Interviewer: The target is a CBS domain-containing protein from Sulfolobales: MKAVKNYMSSPVFQVEANTSIQEVCKLMMERGVGSVIVTENGEPKGIFTDRDAVRAFSMGLNPTDEVRLASTMGNLITVDEDTDVFVAIDIMTKNKIRHLPVKDKEGKIIGMFAITDISKALHDVFP

The starting design is a 63-residue minibinder: MTEGERIEERFFDLMEEANPMIREVRRLAESGAGGAEREARRVERRLRRVVDQAIPTLARLLS

Where do they meet?

Designer: Two binder helices lie against a mostly helical site. The target offers hydrophobic residues, including Phe86, Ile115, Ile118, Leu122 and Phe126, alongside polar ones such as Asp84, Asp90, Thr93, Lys96 and Arg98. All structures and binding effects here come from computation, not measurement.

Interviewer: On the binder's first helix, Glu8 forms salt bridges with target Arg51 and Arg98. In the model, does Glu8→Gln tighten or loosen the complex?

Designer: It tightens the modelled complex, so this variant becomes the reference, the design we build on and compare against. Gln8 rests against target Arg98 and hydrogen-bonds to it, while binder Met15 gains contact with target Ile89. A neutral amide apparently suffices, though the contacts don't fully explain why it beats the salt bridges.

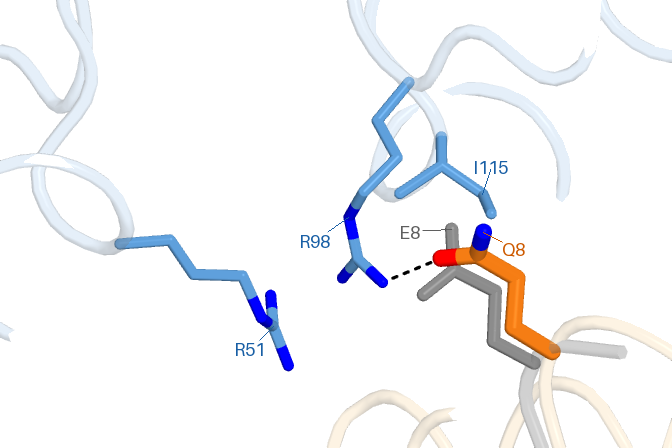
Glu8→Gln beside target Arg51, Arg98 and Ile115, with the old side chain gray, the new one orange and target residues blue. Throughout, dashed lines are the polar contacts of just the one model drawn; only those that persist from model to model count as bonds in the text.

Interviewer: On the second helix, Arg48 lies against target Phe126 and hydrogen-bonds to the backbone there and at Pro127. Does Arg48→Val retain, exceed or fall short of the reference's binding?

Designer: It falls far short in the prediction, and no reliable bound arrangement emerges. Valine's short side chain cannot donate hydrogen bonds, so it probably lets go of this target loop.

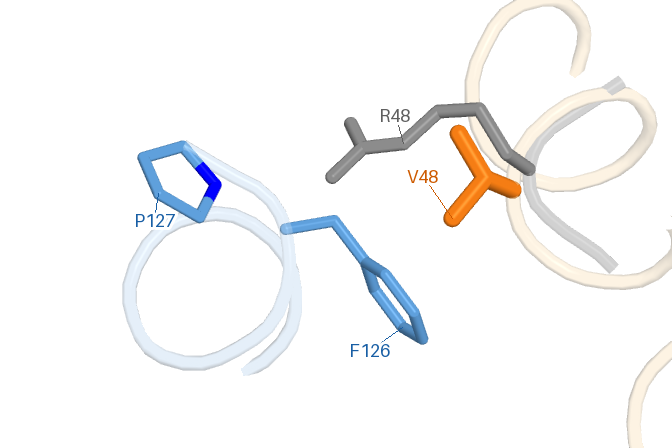
Arg48→Val beside target Phe126 and Pro127.

Interviewer: Near the end of that helix, Leu61 touches target Ile115. Does Leu61→Trp reduce the binder's hold?

Designer: Yes, the predicted hold is greatly reduced. Trp61 touches target Arg98 as well as Ile115, and binder Arg26 gains contact with target Phe86. These additions don't explain the loss; the ring may simply be too bulky.

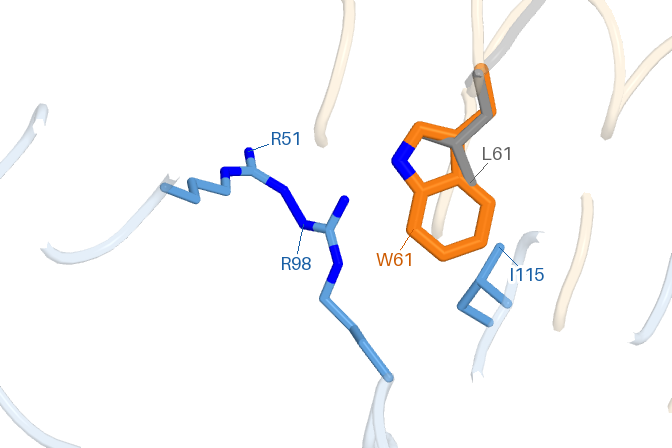
Leu61→Trp with target Arg51, Arg98 and Ile115.

Interviewer: Asn19, on the first helix, sits against target Asp90 and hydrogen-bonds to it. Does Asn19→Glu tighten or loosen the complex?

Designer: It loosens the modelled complex considerably. Glu19 still meets target Asp90, but the hydrogen bond gives way to neighboring negative charges, which likely repel.

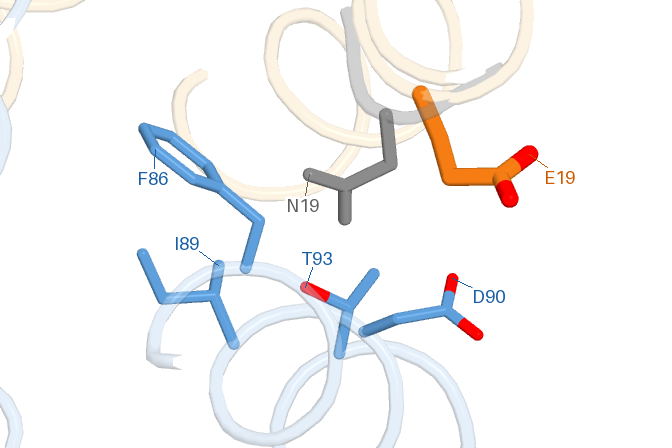
Asn19→Glu among target Phe86, Ile89, Asp90 and Thr93.

Interviewer: Asn19→Arg replaces the same hydrogen-bonding residue with a positive one. Does it match, exceed or fall short of the reference?

Designer: Predicted binding falls far short, with no trustworthy placement from which to read contacts. Arginine may be too long for this spot, even though its charge complements target Asp90.

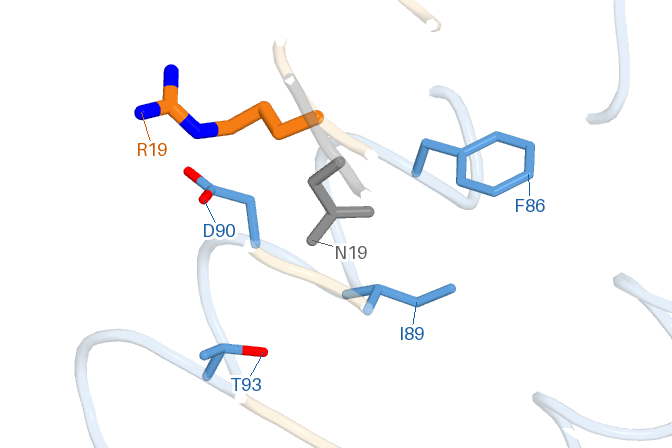
Asn19→Arg among target Phe86, Ile89, Asp90 and Thr93.

Interviewer: Val51, on the second helix, touches target Phe126. Does Val51→Leu weaken the hold?

Designer: No, the predicted hold becomes much firmer, and Leu51 joins Gln8 in the reference. Leucine reaches target Leu122 while keeping Phe126, probably filling the hydrophobic space between them. Elsewhere, binder Glu16 pairs with target Lys96 and binder Asn19 gains a hydrogen bond to target Thr93, while binder Met15 and Leu61 lose touch with target Ile89 and Ile115, respectively.

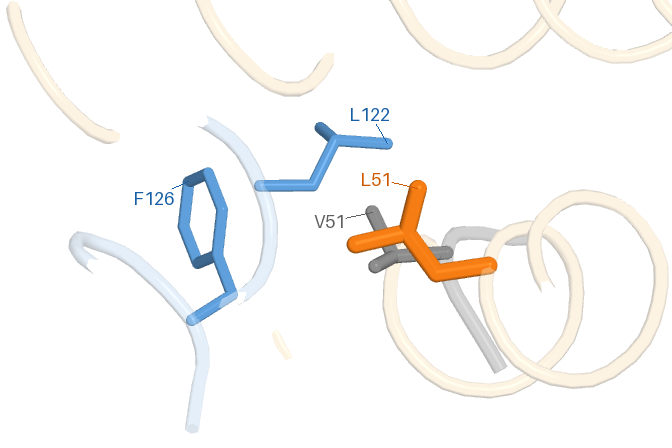
Val51→Leu beside target Leu122 and Phe126.

Interviewer: Ile22, on the first helix, contacts target Phe86 and Phe126. Is the complex tighter or looser with Ile22→Tyr?

Designer: Much looser, in the model. Tyr22 keeps only target Phe86. Nearby contacts rearrange, and the losses include binder Asn19's hydrogen bond to target Asp90 and binder Glu16's salt bridge. The larger ring seems to shift how the helix sits.

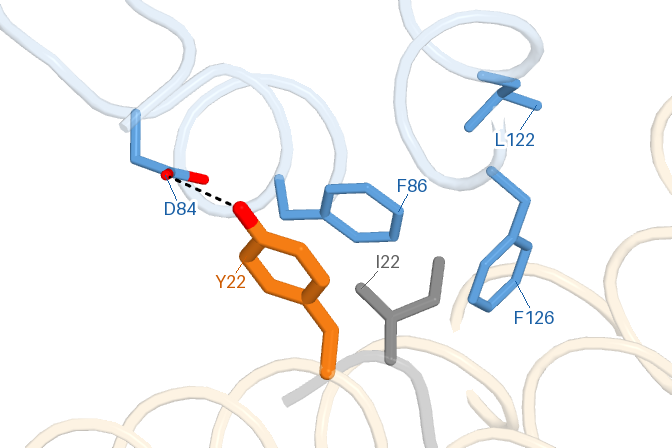
Ile22→Tyr with target Asp84, Phe86, Leu122 and Phe126.

Interviewer: On the same helix, Met15 lies against target Thr93 and Leu122. Does Met15→Trp retain the reference's binding, exceed it or fall short?

Designer: It is predicted to fall far short. Trp15 adds target Phe86 and Ile89, but binder Phe11 loses target Ile115, binder Asn19 no longer nestles against target Asp90, and binder Glu16's salt bridge breaks. Tryptophan probably displaces neighbors that flexible methionine accommodates.

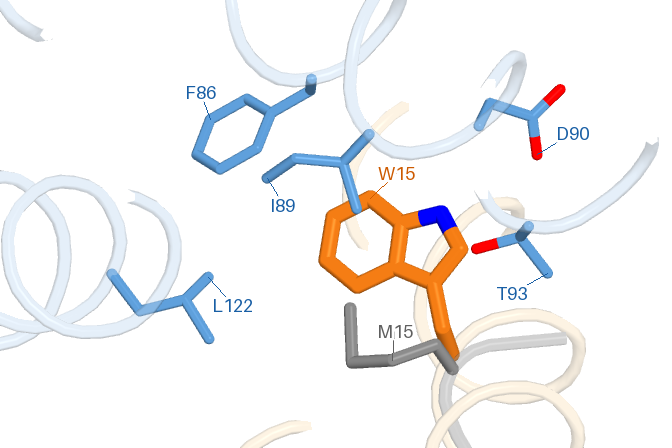
Met15→Trp among target Phe86, Ile89, Thr93 and Leu122.

Interviewer: A turn earlier, Phe12 touches target Met92, Thr93, Lys96 and Ile115. Does Phe12→Trp reduce the hold?

Designer: No, the computed hold becomes firmer, and Trp12 enters the reference. It keeps those partners and also reaches target Ile118. This part of the site appears to have room for a broader ring to cover more hydrophobic surface.

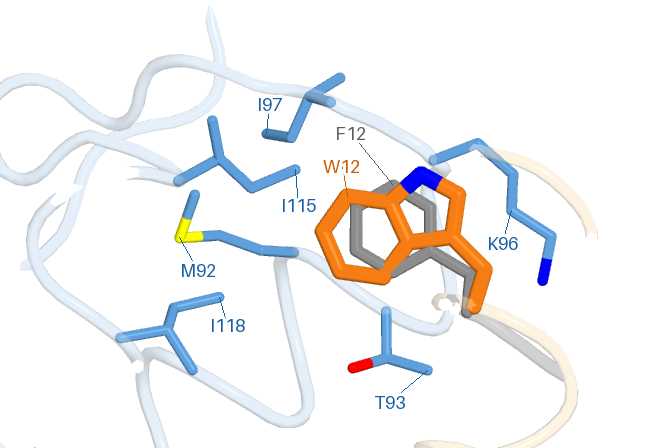
Phe12→Trp among target Met92, Thr93, Lys96, Ile115 and Ile118.

Interviewer: Binder Leu51 spans target Leu122 and Phe126. Does Leu51→Ile tighten or loosen the complex?

Designer: It loosens the modelled complex. Ile51 touches only target Phe126, and binder Gln8 loses its packing against target Arg98. Isoleucine, like valine, branches next to the backbone and misses target Leu122, suggesting that leucine's shape is what counts.

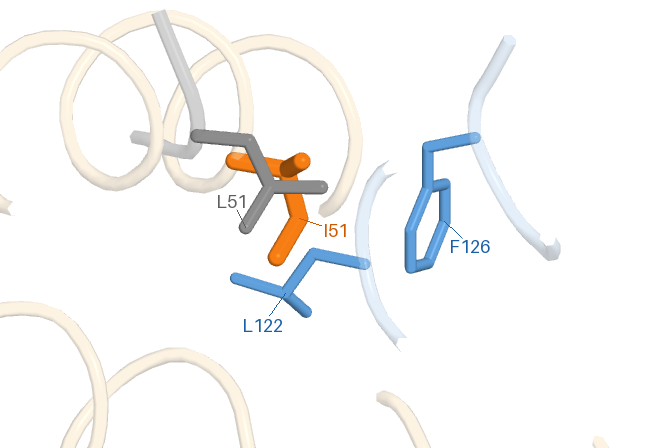
Leu51→Ile beside target Leu122 and Phe126.

Interviewer: Arg26, on the first helix, forms a salt bridge with target Asp84 and leans on target Phe86. How does binding with Arg26→Gln compare?

Designer: Predicted binding is about the same, so the reference keeps arginine. Gln26 gives up those interactions but hydrogen-bonds to target Asp84, which may compensate.

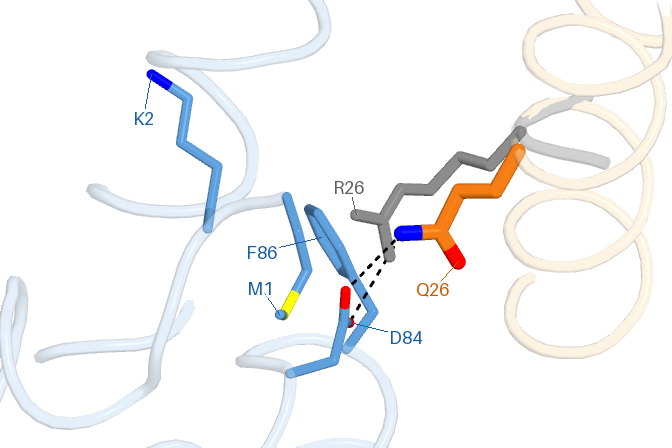
Arg26→Gln with target Met1, Lys2, Asp84 and Phe86.

Interviewer: Leu62, at the end of the second helix, touches target Thr116. Does Leu62→Phe lessen the hold?

Designer: No, the expected hold is essentially unaffected, and leucine stays. Phe62 meets the same threonine, and binder Gln8 gains a hydrogen bond to target Arg51. The ring apparently finds little extra surface to cover.

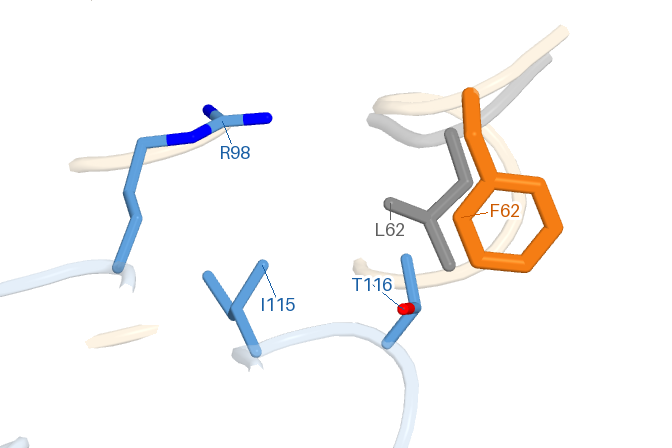
Leu62→Phe near target Arg98, Ile115 and Thr116.

Interviewer: Arg23, on the first helix, makes a salt bridge with target Asp90. Does Arg23→Phe tighten or loosen the complex?

Designer: Neither; modelled binding is about level, and the substitution is not kept. Phe23 lies against target Phe86, Val87 and Asp90, so new packing plausibly offsets the lost charge pair.

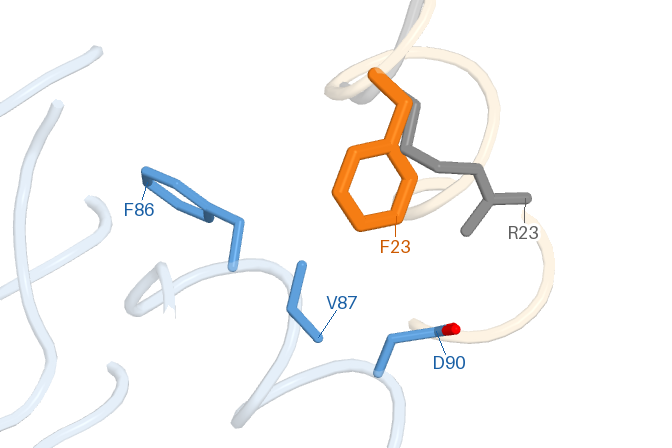
Arg23→Phe beside target Phe86, Val87 and Asp90.

Interviewer: Binder Asn19 now hydrogen-bonds to target Asp90 and Thr93. In the Asn19→Ile trial, does binding match, exceed or fall short of the reference?

Designer: It falls short in the prediction. Ile19 fits against target Ile89, Asp90 and Thr93, but that packing probably repays only part of the cost of losing the hydrogen bonds.

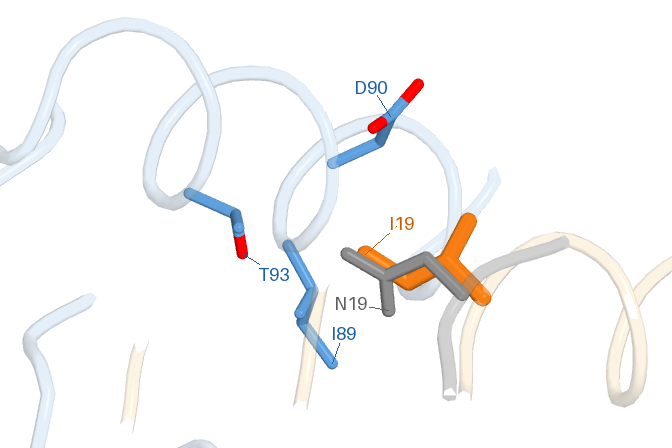
Asn19→Ile with target Ile89, Asp90 and Thr93.

Interviewer: Phe11, on the first helix, rests on target Ile115 and Ile118. Does Phe11→Met reduce the hold?

Designer: Yes, the predicted hold drops sharply. Met11 keeps only target Ile115. A thin, flexible chain seems a poor replacement for a flat ring across this hydrophobic patch.

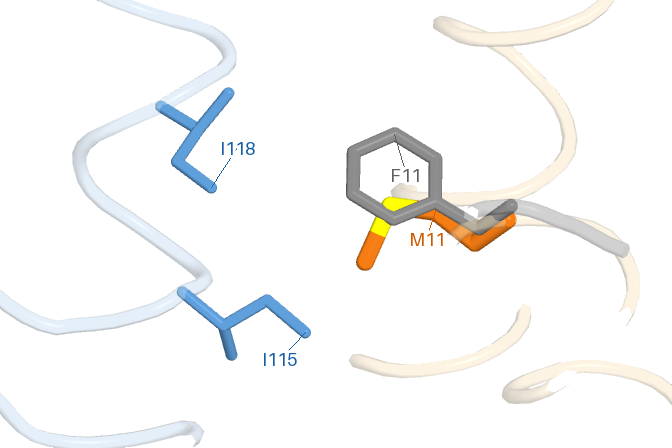
Phe11→Met beside target Ile115 and Ile118.

Interviewer: Binder Gln8 lies along target Arg98 and hydrogen-bonds to it. Is the complex tighter or looser with Gln8→Pro?

Designer: Far looser, as modelled. Pro8 only grazes target Arg98. It cannot supply the hydrogen bond and, lacking a backbone amide hydrogen, may also distort the first helix.

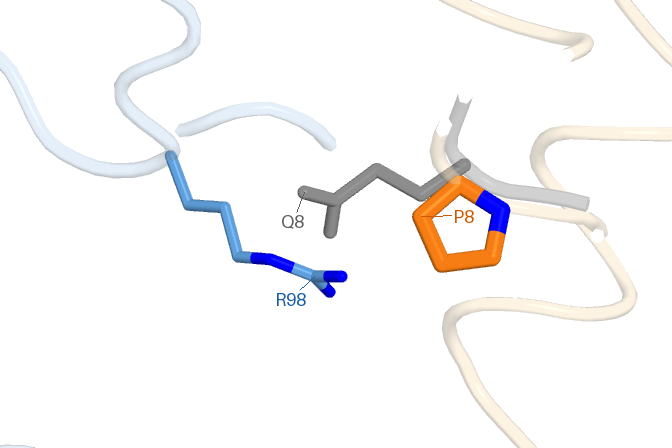
Gln8→Pro beside target Arg98.

Interviewer: Asn19→Ala changes the binder residue bonded to target Asp90 and Thr93. Does it retain, exceed or fall short of the reference's binding?

Designer: Computed binding falls far short. Ala19 scarcely reaches target Asp90, and binder Gln8 loses its packing on target Arg98. Alanine offers neither asparagine's hydrogen bonds nor isoleucine's bulk, which may explain the large loss.

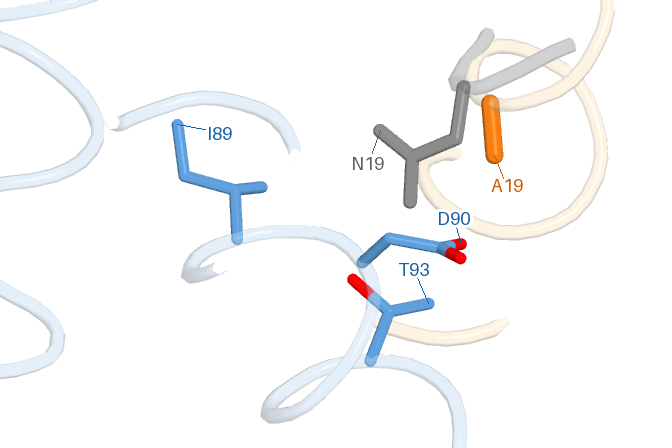
Asn19→Ala with target Ile89, Asp90 and Thr93.

Interviewer: Glu16, on the first helix, touches target Thr93 and forms a salt bridge with target Lys96. Does Glu16→Leu weaken the hold?

Designer: No, the predicted hold is about the same, and glutamate stays. Leu16 still touches target Thr93, while binder Glu9 takes over the bridge to target Lys96, perhaps covering the loss.

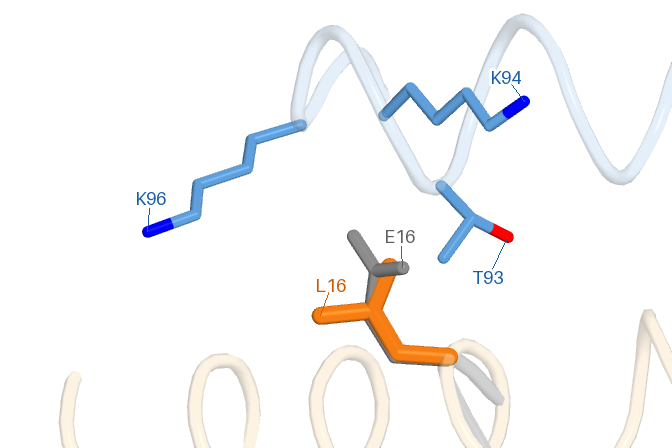
Glu16→Leu near target Thr93, Lys94 and Lys96.

Interviewer: Which design ranks highest overall?

Designer: The one carrying Glu8→Gln, Phe12→Trp and Val51→Leu. Its predicted binding is far better than the starting design's, and its interface is modelled with confidence. Its sequence is: MTEGERIQERFWDLMEEANPMIREVRRLAESGAGGAEREARRVERRLRRVLDQAIPTLARLLS

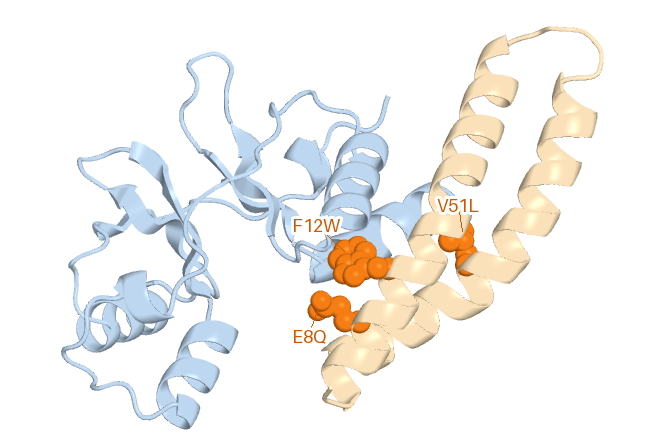
The whole final complex, with the target pale blue, the binder pale orange and the substituted side chains Gln8, Trp12 and Leu51 as orange spheres.

Interviewer: What does this target want from a binder?

Designer: The predictions favor hydrophobic side chains shaped to each spot. On the binder, that means aromatic Phe11 and Trp12 over target Ile115 and Ile118, flexible Met15 against target Thr93 and Leu122, compact Ile22 against target Phe86 and Phe126, and Leu51 spanning target Leu122 and Phe126.

They also favor well-placed hydrogen bonds, from binder Gln8 to target Arg98, binder Asn19 to target Asp90 and Thr93, and binder Arg48 to the target backbone at Phe126 and Pro127. Asparagine outranks every replacement tried, whereas binder positions 16, 23, 26 and 62 each tolerate the one alternative tested.

In the binder, they argue against large rings at 15, 22 and 61, branching next to the backbone at 51, proline at 8, and giving up the ring at 11 or the arginine at 48. Extra contacts alone do not ensure better predicted binding, especially when they cost neighboring residues their own.